Mutating a minibinder against a DUF1330 protein

The target is a DUF1330 domain-containing protein from Gammaproteobacteria.

Target sequence: MTAYAIGLLTIHNDNWLEEYSSKILPLIEKHGGNRLVKGTPERLEGASNLPTIAFCIAFPSSAAAHNWYNDPENKPLITLRNSGSTLDMLLVENPA

Starting minibinder: MSVVERFKEKYARKPENPYEEFLRLRKIAEEAKKSGSKNYREKLMEFKIFKFLFEDDIEEAAR

The predicted pose of the binder on its target:
Amino acid sequence: MTAYAIGLLTIHNDNWLEEYSSKILPLIEKHGGNRLVKGTPERLEGASNLPTIAFCIAFPSSAAAHNWYNDPENKPLITLRNSGSTLDMLLVENPA
Amino acid sequence: MSVVERFKEKYARKPENPYEEFLRLRKIAEEAKKSGSKNYREKLMEFKIFKFLFEDDIEEAAR
């Protein structure tokens, strides 16, 4: 059952962007993930701080998304990304 | 206002030609670095964030 990783990313500096970009997509694909959207969010409602980027990644299952997030190869990438950004990321599973 | 805040306002919508915008931003950053411009760090950051955000659109438009 398809699961969606939905992320709201606030960028603080540019030191991590190039290395992260080059390495994260193959890792997403390794776990069957497909990036459906990545863009600058438009506020339709609300007053919270607007992130720099919103994205959505579809995985074939919740297990695949967890395997991606917990992949030992992802650990250094998460550290790298967090060194220059703040991410709020949620996993939502399609109901059966 | 920070580079990121200005970026969010400037690129709230995807540029009509992301490849041309990529080339423009790259040239501005390169020229700022070469001339020792006071704002070269800001131009470089703008370019890097743009590339990161729109890299798929840039590649598609370049074809």

All structures and binding effects described here come from computation, not experiment.

Trial 1 makes K48H/F52I in the binder's third helix. Lys48 rests against target Asp14, while Phe52 sits in a largely hydrophobic pocket formed by the target's Leu9, Ile11, Trp16, Leu17, Tyr20, Ser21 and Ile53. The variant ranks far worse than the starting design and cannot be placed reliably on the target. Isoleucine probably fills the pocket poorly, though His48 may share the blame.

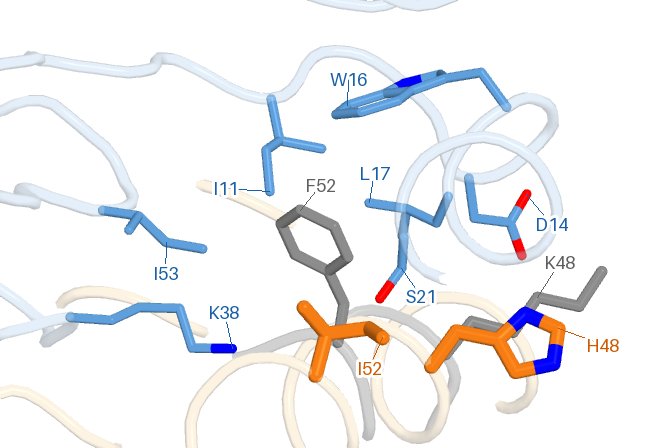
F52I and K48H, with old side chains in gray, new ones in orange and target residues, including Asp14, Trp16 and Leu17, in blue. These views use one predicted model apiece and draw its polar contacts as dashes; the discussion ignores those that don't recur across predictions.

Trial 2, F52L/L53H, changes the pocket residue and its neighbor Leu53, which lies against target Lys38, Gly39, Thr40 and Ile53. It underperforms badly in silico. No convincing bound arrangement emerges, which suggests that hydrophobicity alone cannot replace the ring, or that histidine fits poorly beside it.

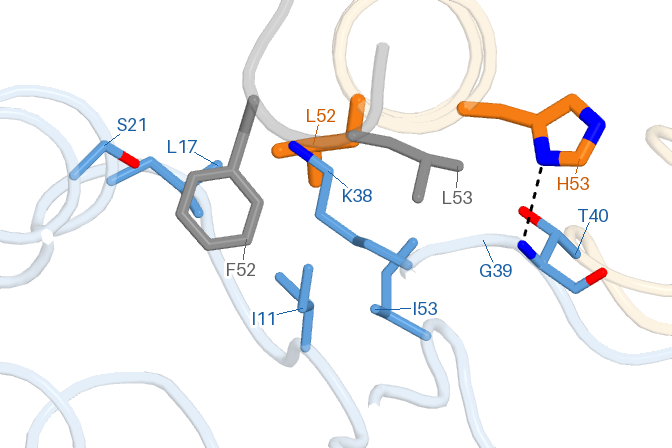
F52L and L53H near target Ile11, Leu17, Lys38 and Thr40.

In trial 3, K48R/D56R replaces the lysine beside target Asp14 and the aspartate that pairs with target Arg35. The ranking is essentially unchanged, so the starting design remains the current lead. Arg48 gains a salt bridge to Asp14, while Arg56 hydrogen-bonds to the Arg35 backbone but brings like charges together. The gain and loss may cancel.

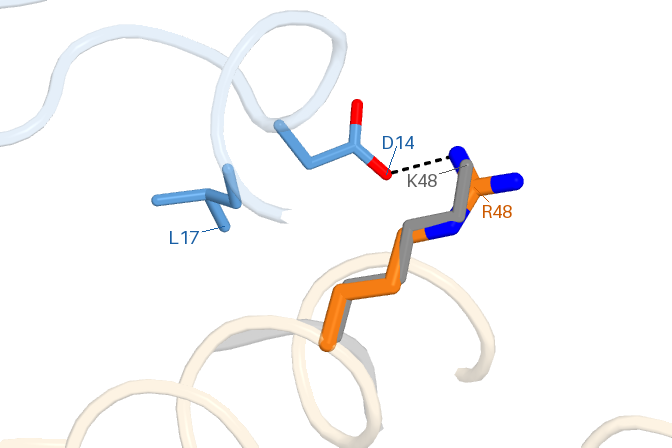
K48R beside target Asp14 and Leu17.

Trial 4 makes V4S/F7Q in the first helix, where Val4 contacts target Thr52 and Phe7 grazes target Thr40. The pair is predicted to impair binding severely. There is no dependable complex to inspect, but two polar substitutions may loosen this helix's packing against the target or within the binder.

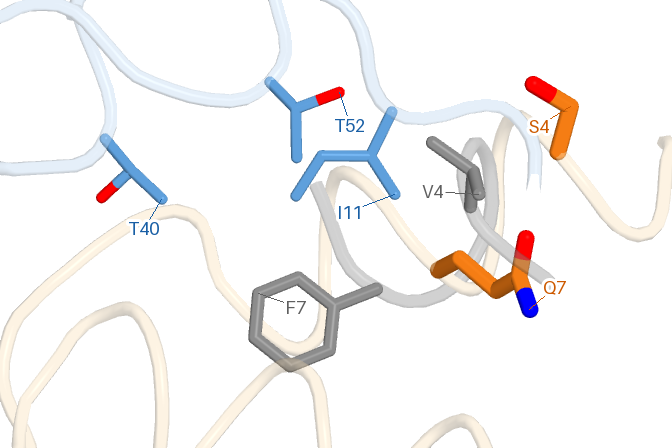
V4S and F7Q overlaid on the earlier design's pose, with target Ile11, Thr40 and Thr52.

Trial 5 is K48R/L53N, altering the lysine next to target Asp14 and the leucine lying along target residues 38 to 40. It ranks better, and both mutations pass into the current lead. Arg48 forms a salt bridge with Asp14, and Asn53 hydrogen-bonds to the target's Thr40 and Thr52 backbone while still touching its Ile53. Binder Phe7, Lys8 and Ala12 gain contacts as Val4 and Tyr11 lose some. The added polar bonds plausibly help, but neither mutation can be credited alone.

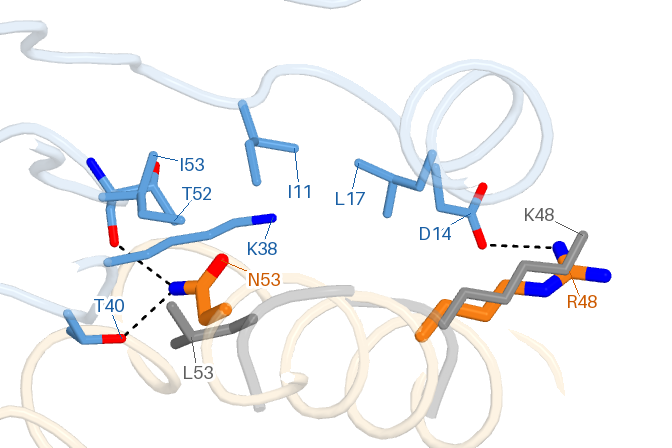
L53N and K48R with target Asp14, Thr40, Thr52 and Ile53.

Trial 6 brings R13Y/F52S. Arg13, in a binder loop, pairs with target Glu42, and Phe52 occupies the pocket. This design is expected to be a much weaker binder. Tyr13 touches Glu42 without the charge pairing, and Ser52 hydrogen-bonds to target Lys38 but leaves the pocket empty, probably the greater cost.

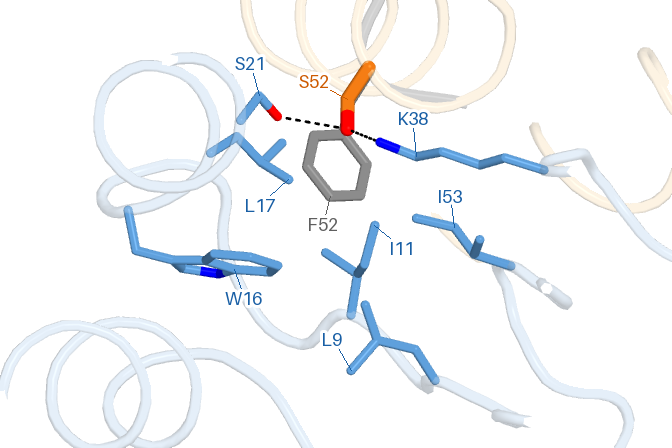
F52S among target Leu9, Ile11, Trp16, Leu17 and Lys38.

In trial 7, the mutations are K8S/N53Q. Lys8, in the first helix, lies against target Leu50 and Thr52 and bonds to the Leu50 backbone; Asn53 bonds to target Thr40 and Thr52. The result is far inferior by the score. Gln53 preserves the asparagine's hydrogen bonds, but Ser8 makes no lasting contact and binder Phe52 loses touch with target Tyr20. A lost anchor at position 8, extra length at 53, or both could be responsible.

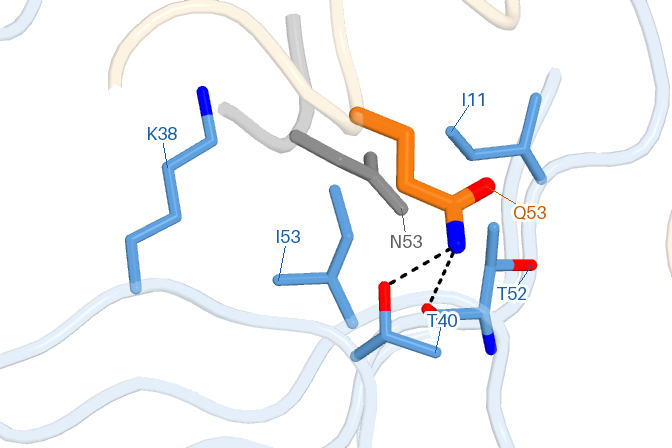
N53Q near target Thr40, Thr52 and Ile53.

Trial 8, R48L/F52P, exchanges the arginine paired with target Asp14 and the phenylalanine in the pocket. It ranks far worse, with no credible binding mode. Leucine cannot form the salt bridge, and proline, besides lacking the aromatic ring, is likely to distort the third helix.

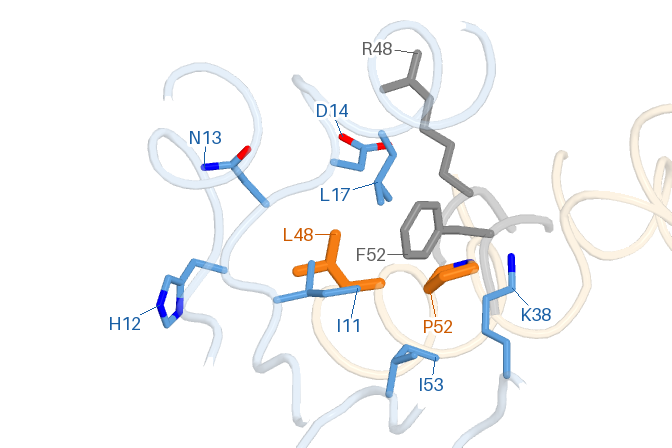
F52P and R48L with target Ile11, Asp14, Leu17 and Lys38.

Trial 9 makes R41H/F52G in the third helix, where Arg41 offers target Asp14 another salt bridge and Phe52 contacts the pocket walls. Predicted binding falls sharply, and the binder's placement becomes uncertain. Glycine would vacate the pocket and destabilize the helix, while the shorter, mostly neutral histidine is a poor substitute for arginine.

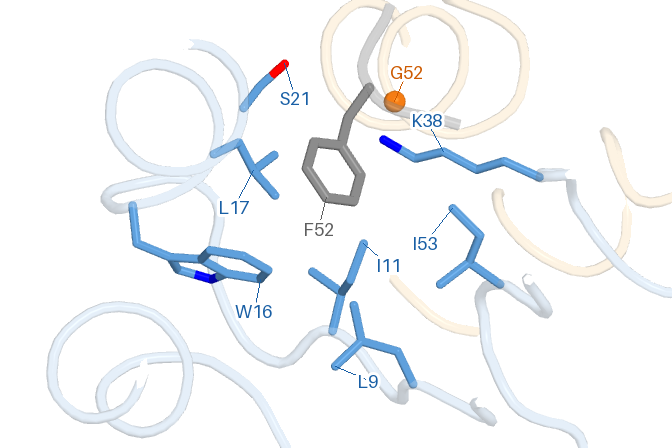
F52G overlaid on the earlier design's pose, among target Leu9, Ile11, Trp16 and Leu17.

Trial 10 combines Y11W/R41L. Tyr11, in the first helix, only brushes target Thr40, whereas Arg41 pairs with target Asp14. The variant underperforms the current lead in silico. Trp11 stays just as peripheral and Leu41 has no persistent partner, making the missing salt bridge the likelier cause.

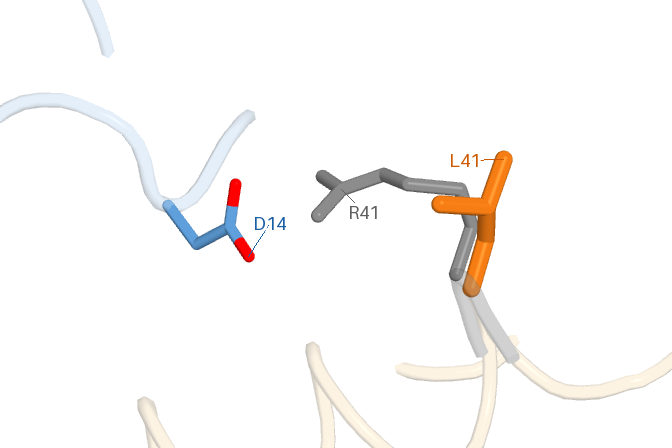
R41L and target Asp14.

With R13A/R48Y, trial 11 replaces the arginines that pair with target Glu42 and Asp14, respectively. It is expected to bind much more weakly. The complex is too uncertain to read contacts from, but removing two positive charges plausibly reduces attraction to these acidic residues.

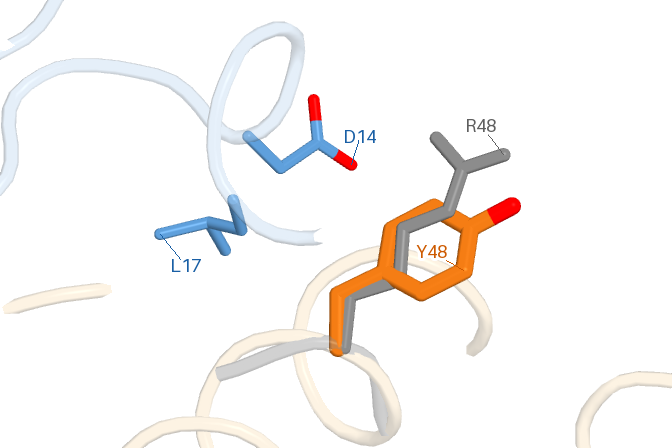
R48Y overlaid on the earlier design's pose, beside target Asp14 and Leu17.

Trial 12 is A12S/N53V. The loop residue Ala12 touches target Glu42, and Asn53 hydrogen-bonds to target Thr40 and Thr52. This variant outperforms the current lead by a wide margin in silico and takes its place. Val53 nestles against target Gly39 and Ile53, while Ser12 merely skims target Thr40 and Pro41. Binder Tyr11 regains its backbone hydrogen bond to Thr40, and binder Phe7 shifts to Thr52. A compact nonpolar residue may seat better on the target's strands, although the serine's contribution cannot be separated.

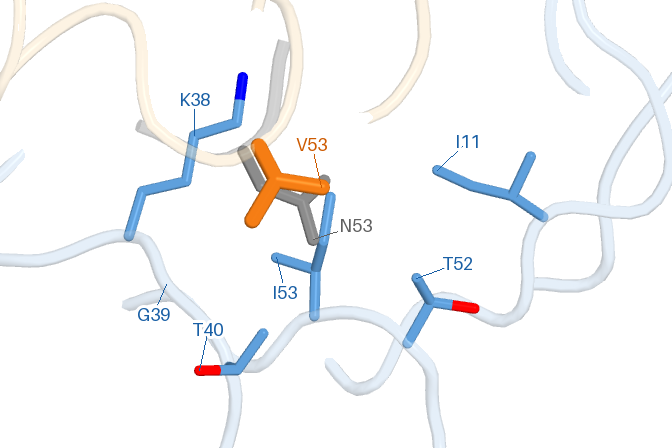
N53V with target Gly39, Thr40, Thr52 and Ile53.

In trial 13, K8F/V53I alters the lysine bonded to the target's Leu50 backbone and the valine against target Gly39 and Ile53. The design ranks far worse. Phe8 touches only target Thr52, and the new isoleucine trades Gly39 for target Thr40, whose hydrogen bond passes from the backbone of binder Tyr11 to that of Ser12. Losing the lysine's bond probably hurts, and added bulk at 53 may nudge the binder out of position.

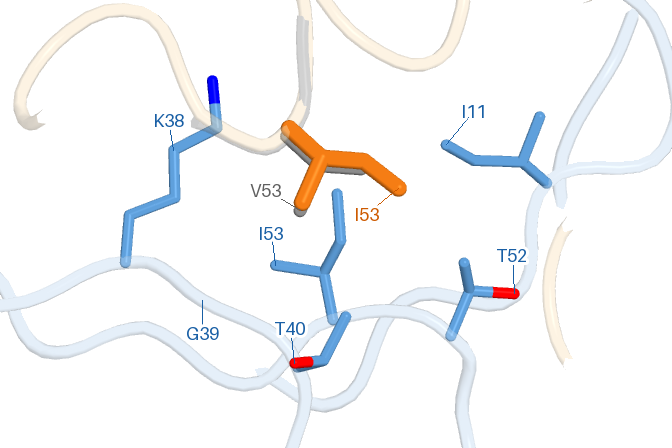
V53I near target Gly39, Thr40 and Ile53.

Trial 14 makes K8R/E55L. Lys8 holds target Leu50 and Thr52, and Glu55, in the third helix, hydrogen-bonds to target Ser21 and pairs with target Arg35 and Lys38. By the score, the variant is markedly inferior. Arg8 retains only packing against Leu50, and Leu55 scarcely reaches Ser21. Dismantling the glutamate's polar network is a likely cause, perhaps compounded by the lost backbone bond at Leu50.

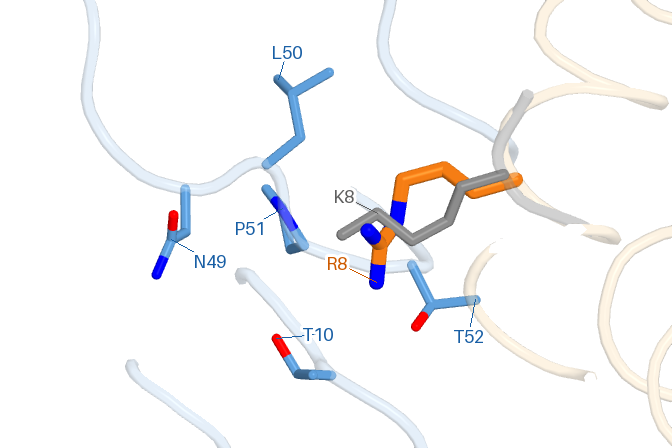
K8R alongside target Asn49, Leu50, Pro51 and Thr52.

Trial 15, M45K/F54S, changes two third-helix residues: Met45 lies over target Asn13 and Asp14, and Phe54 against target Thr40. A large loss of binding is predicted, and no well-defined complex forms. Any attraction between the new lysine and Asp14 may be outweighed by lost nonpolar packing, but there are no contacts to confirm this.

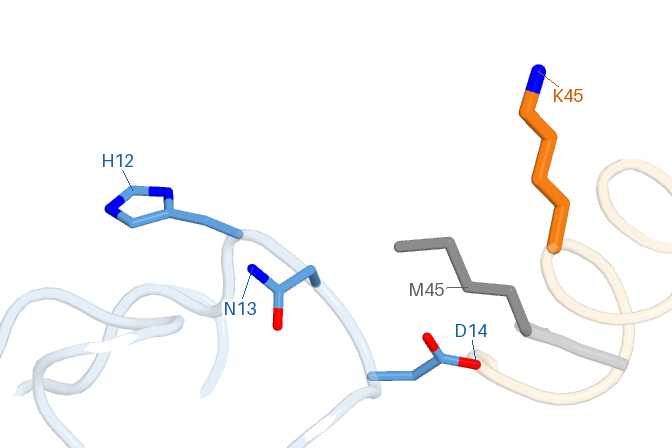
M45K overlaid on the earlier design's pose, with target His12, Asn13 and Asp14.

Trial 16 introduces F7Y/K8A, where both original residues touch target Thr52 and Lys8 also bonds to target Leu50. It ranks worse than the current lead. Tyr7 makes only glancing contact, Ala8 has no stable partner, and binder Tyr11, Val53 and Phe54 lose contacts at target Gly39 and Thr40. The first helix may therefore help position the neighboring interface.

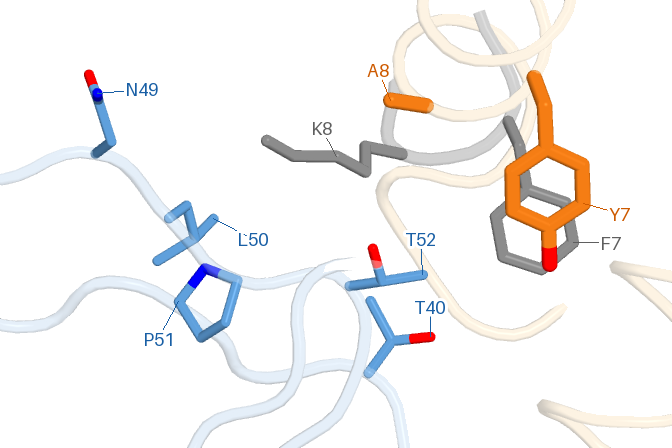
K8A and F7Y near target Thr40, Leu50 and Thr52.

In trial 17, F52V/E55A replaces the pocket phenylalanine and the glutamate that engages target Ser21, Arg35 and Lys38. The design underperforms heavily in silico. Val52 keeps the backbone hydrogen bond to Lys38 but reaches only target Leu17 in the pocket, and Ala55 disengages. Poor pocket filling and lost salt bridges probably both contribute.

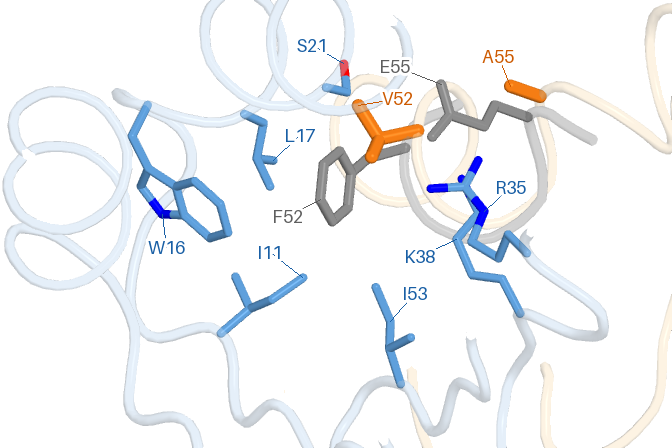
F52V and E55A with target Leu17, Ser21, Arg35 and Lys38.

The best design overall comes from trial 12 and carries A12S/K48R/L53V relative to the start. It ranks far better than the starting design, and its interface is predicted with confidence.

Final sequence: MSVVERFKEKYSRKPENPYEEFLRLRKIAEEAKKSGSKNYREKLMEFRIFKFVFEDDIEEAAR

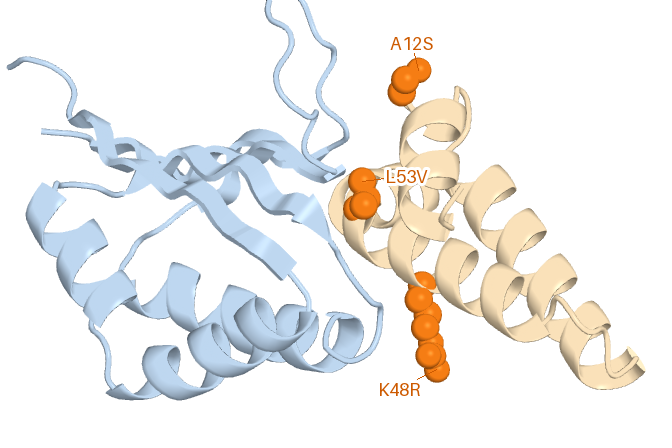
The whole final complex, with the target in pale blue, the binder in pale orange and side chains that differ from the start as orange spheres.

The predictions favor a binder built around Phe52, whose ring fills the pocket lined by target Leu9, Ile11, Trp16, Leu17 and Tyr20. Every variant with isoleucine, leucine, valine, serine, proline or glycine there fares far worse, although each also carries a second mutation. At binder position 53, a compact side chain appears preferable, with valine against target Gly39 and Ile53 in the best design.

Around this center, the predictions favor complementary charges: binder Arg41 and Arg48 facing target Asp14, Glu55 facing target Arg35 and Lys38, and perhaps Arg13 near target Glu42. The case for binder Asp56 is weaker, since reversing its charge alongside K48R changes little. In the first helix, Lys8 supplies a hydrogen bond to the target's Leu50 backbone that serine, alanine, phenylalanine and even arginine fail to reproduce. Binder Phe7, Met45, Ile49 and Phe54 add nonpolar packing. For predicted binding, the changes to avoid are shrinking the pocket residue, removing the charges at 41, 48 or 55, replacing Lys8, and making the supporting nonpolar residues polar.